# Fitting a nanobody to a CbrC family protein

The site on this CbrC family protein from Pseudomonadota posed a mixed chemical problem: oily side chains lay among charged groups and exposed backbone, so a binder had to cover the former without stranding the latter. Nothing was tested at the bench; all structures and effects on binding came from a model.

Target sequence: MDFPLFTYHPNPLATGAVVASDASCQCCGKARGFICIAGMYCVENIDAICPWCVADGSAADKFNGHFVDDYPLLEAGLDIAIVKEVAERTPGYISWQQEVWQSHCNDACEFHGDAELAELQALQGESLEEFLSEYMLDRDFWQKILSGYQKGGDLAIYKFQCRHCHKVIFTMDCN

Starting nanobody: DVQLQASGGGSVQAGGSLRLSCVASQNISGIRLVGWYRQVPGSQRERVALIMGSLLLYAGSVEGRFTISRDNAKNSIYLQMNNLKPEDSAVYYCRAKGSDDYWGQGTQVTVSS

Residues were numbered sequentially along each chain, not by an antibody scheme. Initially, the nanobody gathered around the target's Met136 and laid CDR2 along a surface running from Phe141 to Asn175. Each variant was built on the incumbent, the best design so far, and compared with it.

## Ser99Arg

With Ser99Arg in CDR3, predicted binding was essentially unchanged. Serine had made no steady contact, whereas arginine reached target Tyr71. Elsewhere, packing was gained on target Lys144 and Ile145, but binder Leu50 lost target Met136 and a hydrogen bond to target Asn175 disappeared. These shifts may have cancelled, and the incumbent stayed.

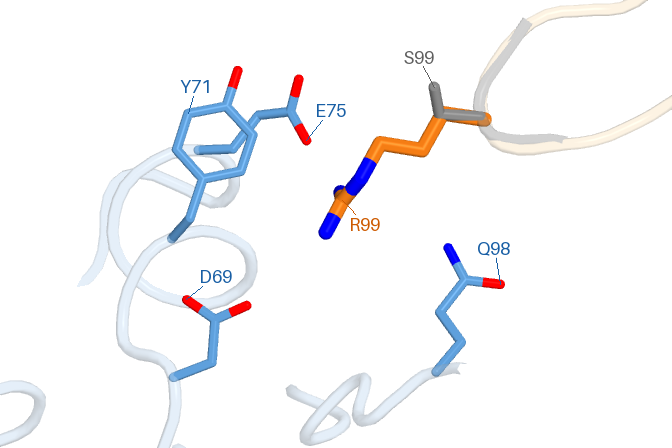
Ser99Arg near target Tyr71 and Glu75, with the old binder laid onto the new pose (old side chain gray, new orange, target residues blue). In every panel, a dashed line is a polar contact in that particular model; a bond that most other predictions lack is treated as absent in the text.

## Met52Ser, Ser54Thr and Lys97Arg

Together, Met52Ser, Ser54Thr and Lys97Arg were predicted to diminish binding sharply, and were dropped. No reliable pose emerged. In CDR2, Met52 had spanned target Tyr135, Leu137, Met172 and Cys174, a largely nonpolar patch that serine would probably leave uncovered, although no single change could be blamed.

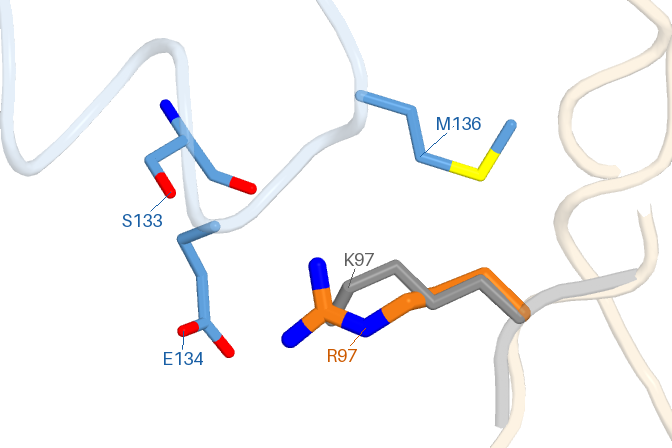
Lys97Arg near target Glu134 and Met136, overlaid on the earlier pose.

## Ser54Thr

Alone, Ser54Thr was expected neither to help nor to hurt. Threonine preserved this CDR2 position's hydrogen bonds to the backbone of target Asn175 and added packing against that residue. The extra methyl group seemed merely tolerated, so serine remained.

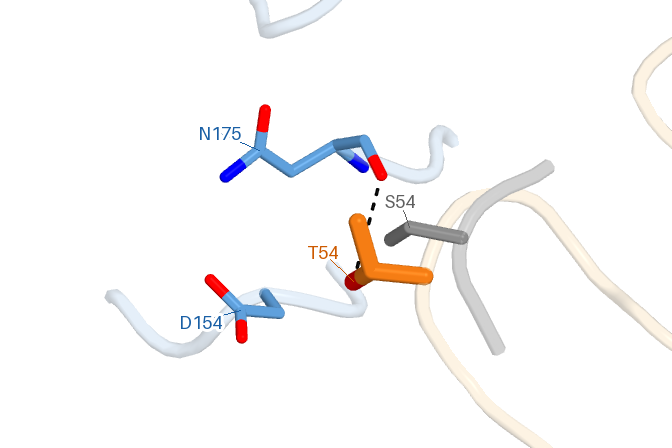
Ser54Thr beside target Asp154 and Asn175.

## Met52Tyr, Leu57Tyr and Lys97Thr

The variant carrying Met52Tyr, Leu57Tyr and Lys97Thr was predicted to bind far worse and was discarded. In the incumbent, Leu57 of CDR2 rested on target Phe141 and Ile145, and Lys97 of CDR3 on target Met136. Bulky rings may have crowded the interface, or threonine fallen short; the variant's placement was too uncertain to tell.

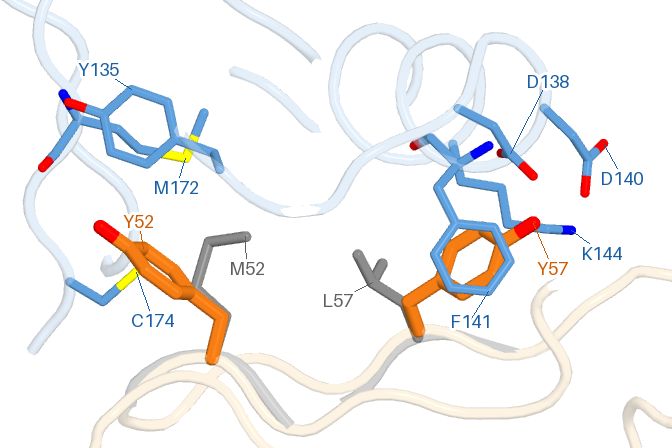
Met52Tyr and Leu57Tyr near target Tyr135 and Phe141, overlaid on the earlier pose.

## Ser54Leu, Leu57Val and Arg95Phe

Combining Ser54Leu, Leu57Val and Arg95Phe greatly reduced predicted binding, leaving the incumbent in place. The changes removed a hydroxyl beside target Asn175, shortened the side chain on target Phe141, and put a rigid ring where CDR3's flexible Arg95 had met target Met136. Without a dependable pose, their contributions remained unresolved.

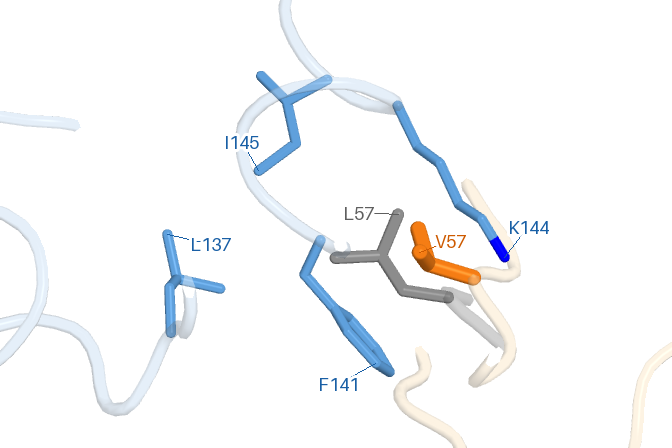
Leu57Val near target Phe141 and Ile145.

## Lys97Ser

Lys97Ser was expected to hurt binding and was not kept. Lysine had lain against target Met136, while the serine variant could not be placed with confidence. Lysine's long hydrocarbon stem probably supplied packing beyond serine's reach.

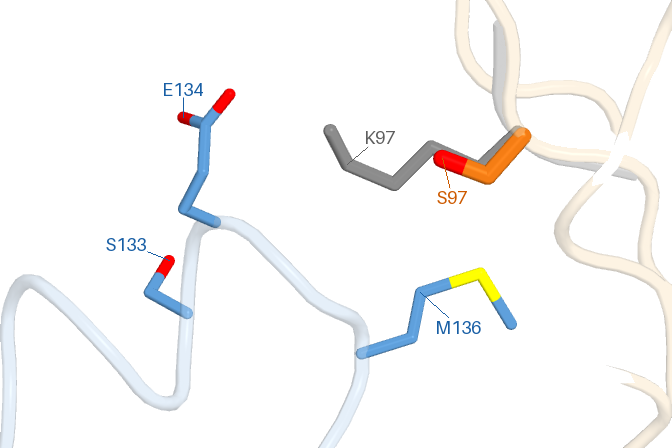
Lys97Ser near target Glu134 and Met136, overlaid on the earlier pose.

## Leu33Arg, Leu57Ser and Tyr58Leu

Predicted binding was much reduced by Leu33Arg, Leu57Ser and Tyr58Leu, which were set aside. Leu33 of CDR1 had covered target Tyr135 and Met136, and the backbone of Tyr58 in CDR2 had hydrogen-bonded to target Lys144. Trading both leucines for polar residues plausibly cost hydrophobic contact, but there was no trustworthy pose to confirm it.

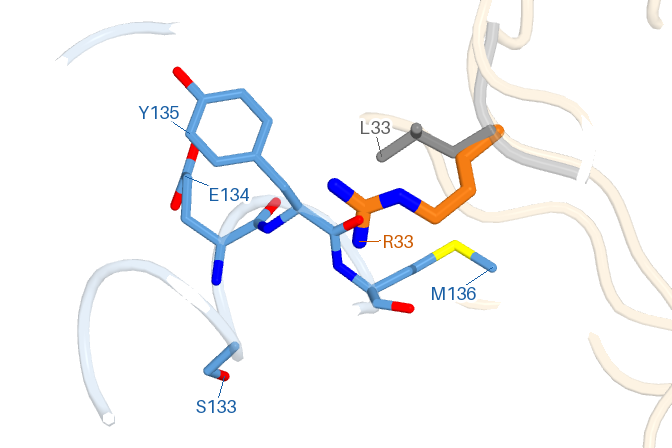
Leu33Arg near target Tyr135 and Met136, overlaid on the earlier pose.

## Leu57Ile

Leu57Ile was predicted to bind worse, so leucine stayed. The variant's pose was uncertain. Isoleucine matches leucine in size but branches nearer the backbone, which suggested that shape mattered against target Phe141 and Ile145.

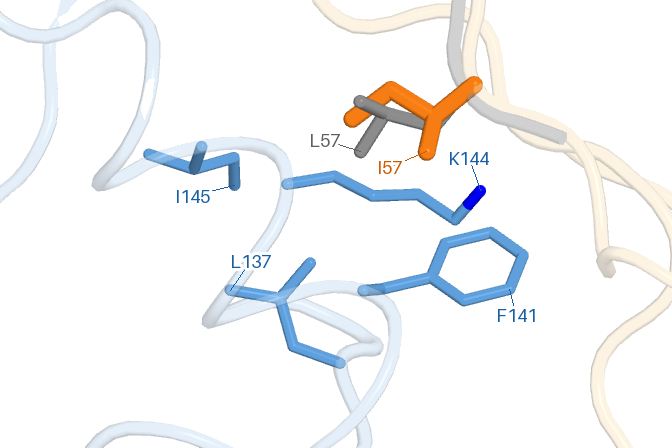
Leu57Ile near target Phe141 and Ile145.

## Arg95Lys

Arg95Lys was predicted to boost binding, and this variant became the incumbent. Both residues packed against target Met136, so the contacts did not explain the gain. Lysine's slimmer tip may have fitted more easily than a broad guanidinium group.

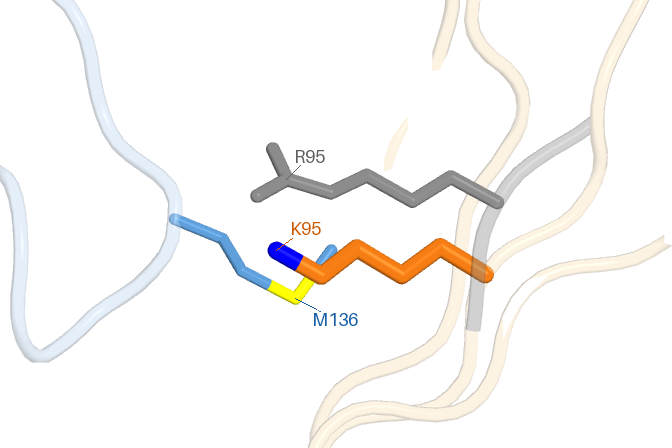
Arg95Lys beside target Met136.

## Leu50Tyr, Leu55Ile and Ala59Phe

In CDR2, Leu50Tyr, Leu55Ile and Ala59Phe were jointly expected to hurt badly, and none was retained. Leu50 had sat against target Met136 and Phe141; Leu55 had only grazed target Ile145 and Leu155, and Ala59 target Phe141. No convincing pose formed, perhaps because the new rings competed for limited room.

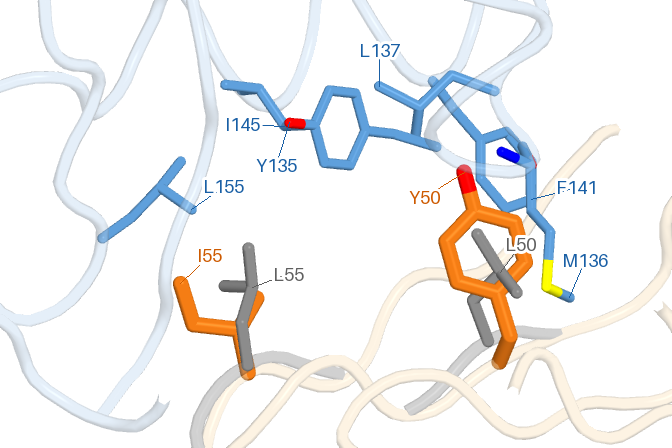
Leu50Tyr and Leu55Ile near target Met136, Phe141 and Leu155, overlaid on the earlier pose.

## Leu50Trp

By itself, Leu50Trp was predicted to diminish binding severely, and the incumbent stood. This variant also lacked a reliable pose. Consistent with the tyrosine combination, the space beside target Met136 and Phe141 appeared too tight for a large aromatic.

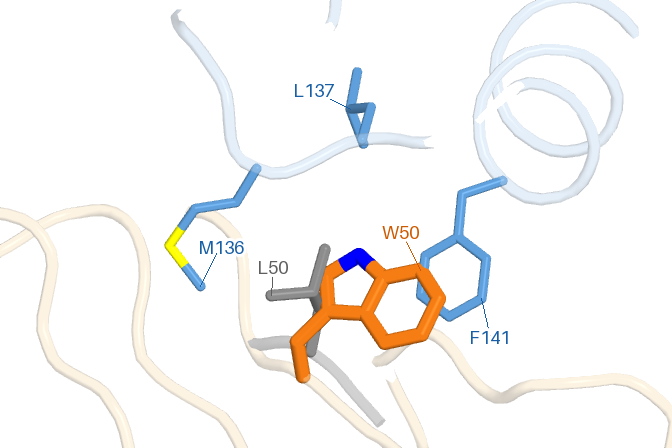
Leu50Trp near target Met136 and Phe141, overlaid on the earlier pose.

## Leu55Ile, Leu56Ala and Lys95Arg

With Leu55Ile, Leu56Ala and Lys95Arg, predicted binding was reduced, and the changes were dropped. Ile55 packed against target Asp154 and Leu155, position 56 had no steady contact before or after, and Arg95 still met target Met136. Undoing the earlier lysine gain was a plausible cause, though not isolated here.

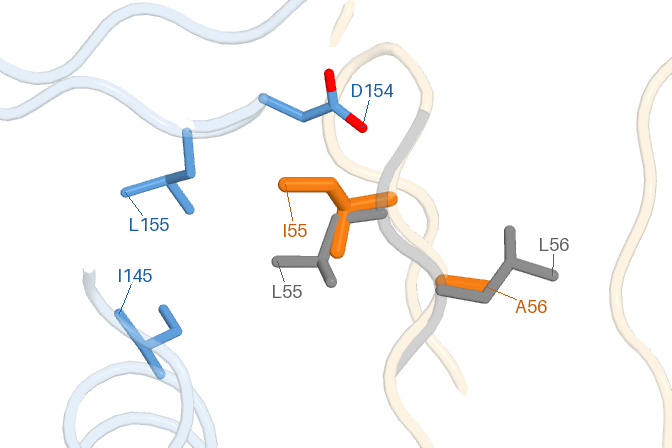
Leu55Ile and Leu56Ala near target Ile145, Asp154 and Leu155.

## Val34Ala, Ser54Thr and Ser99Arg

The combination of Val34Ala, Ser54Thr and Ser99Arg was predicted to bind far better and became the incumbent. Arg99 formed a salt bridge with target Glu75, and Thr54 added packing on target Asn175 while keeping its hydrogen bonds. Ala34 in CDR1, like valine, only brushed target Met136, and binder Met52 lost contact with target Leu137 and Cys174. Thr54 and Arg99 had each been neutral on the starting design, and Ala34 was never tried alone, so the credit belonged to the set.

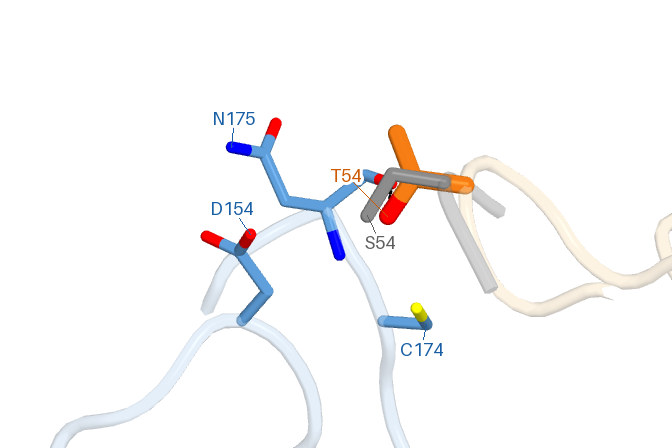
Ser54Thr beside target Asp154, Cys174 and Asn175.

## Gly53His

Gly53His in CDR2 improved predicted binding and was carried forward. Glycine had scarcely reached target Asn175; histidine packed against it and target Gln97, and hydrogen-bonded to the Asn175 backbone. A polar ring seemed to suit this previously unfilled, polar edge.

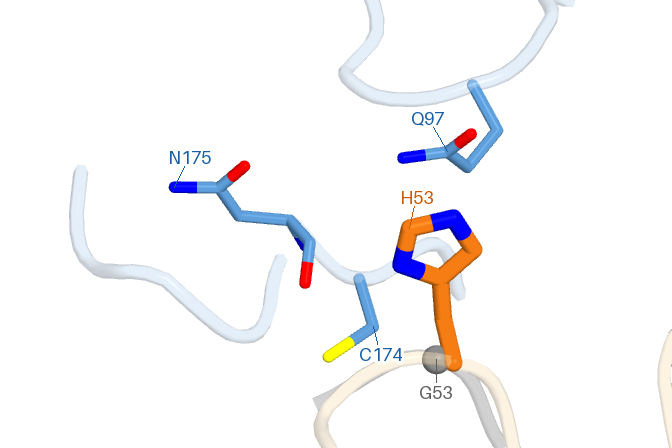
Gly53His near target Gln97, Cys174 and Asn175.

## Leu57Ile

On the updated incumbent, Leu57Ile was expected to hurt substantially and was rejected. Isoleucine touched the same target residues as leucine (Phe141, Lys144 and Ile145), so the contacts offered no explanation. A preference for leucine's shape again seemed likely.

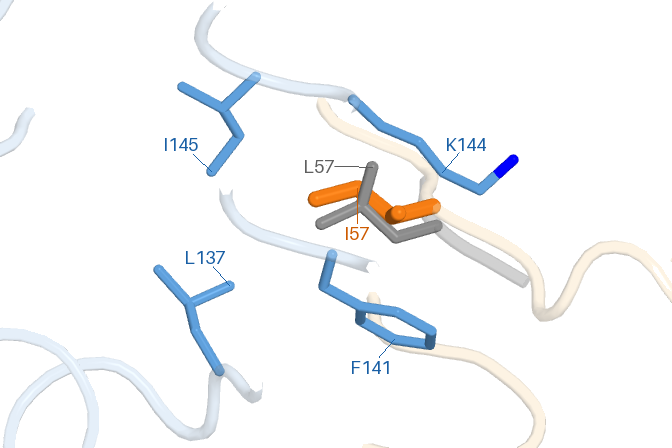
Leu57Ile beside target Phe141, Lys144 and Ile145.

## Tyr58Arg

Tyr58Arg was predicted to bind much worse, so tyrosine remained. In the incumbent it made only glancing contact with target Phe141 and Lys144, and the variant had no credible pose. Arginine may have been repelled by that lysine, or the ring may have supported CDR2.

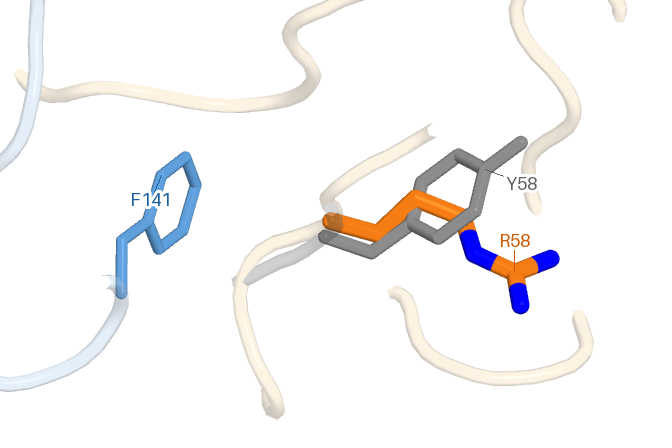
Tyr58Arg near target Phe141, overlaid on the earlier pose.

## What the target wanted

The best design carried Val34Ala, Gly53His, Ser54Thr, Arg95Lys and Ser99Arg. It had a confidently modelled interface and was predicted to bind far better than the start.

Final nanobody: DVQLQASGGGSVQAGGSLRLSCVASQNISGIRLAGWYRQVPGSQRERVALIMHTLLLYAGSVEGRFTISRDNAKNSIYLQMNNLKPEDSAVYYCKAKGRDDYWGQGTQVTVSS

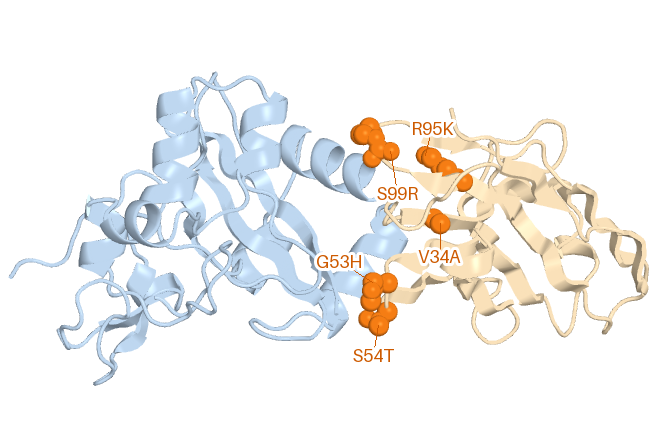
The final complex, with the target pale blue, the binder pale orange and the changed side chains as orange spheres.

The predictions favored surrounding target Met136 with binder Leu50, framework Tyr37 and Arg47, and the long, slender Lys95 and Lys97. Nonpolar side chains covered the neighboring surface: binder Leu33 and Met52 on target Tyr135, and Leu57 on target Phe141 and Ile145.

At the edges, the predictions favored polar partners. Binder His53 and Thr54 hydrogen-bonded to the backbone of target Asn175, while binder Arg32 and Glu63 formed salt bridges with target Asp173 and Lys144, respectively. Ala34, Thr54 and Arg99 were supported only as a group, and the Arg99 salt bridge was not among the final model's contacts.

The changes to avoid, on these predictions, were a large aromatic at binder position 50, isoleucine at 57, arginine at 58 and serine at 97. Replacing Leu33 or Met52 looked risky too, though that evidence came only from combinations.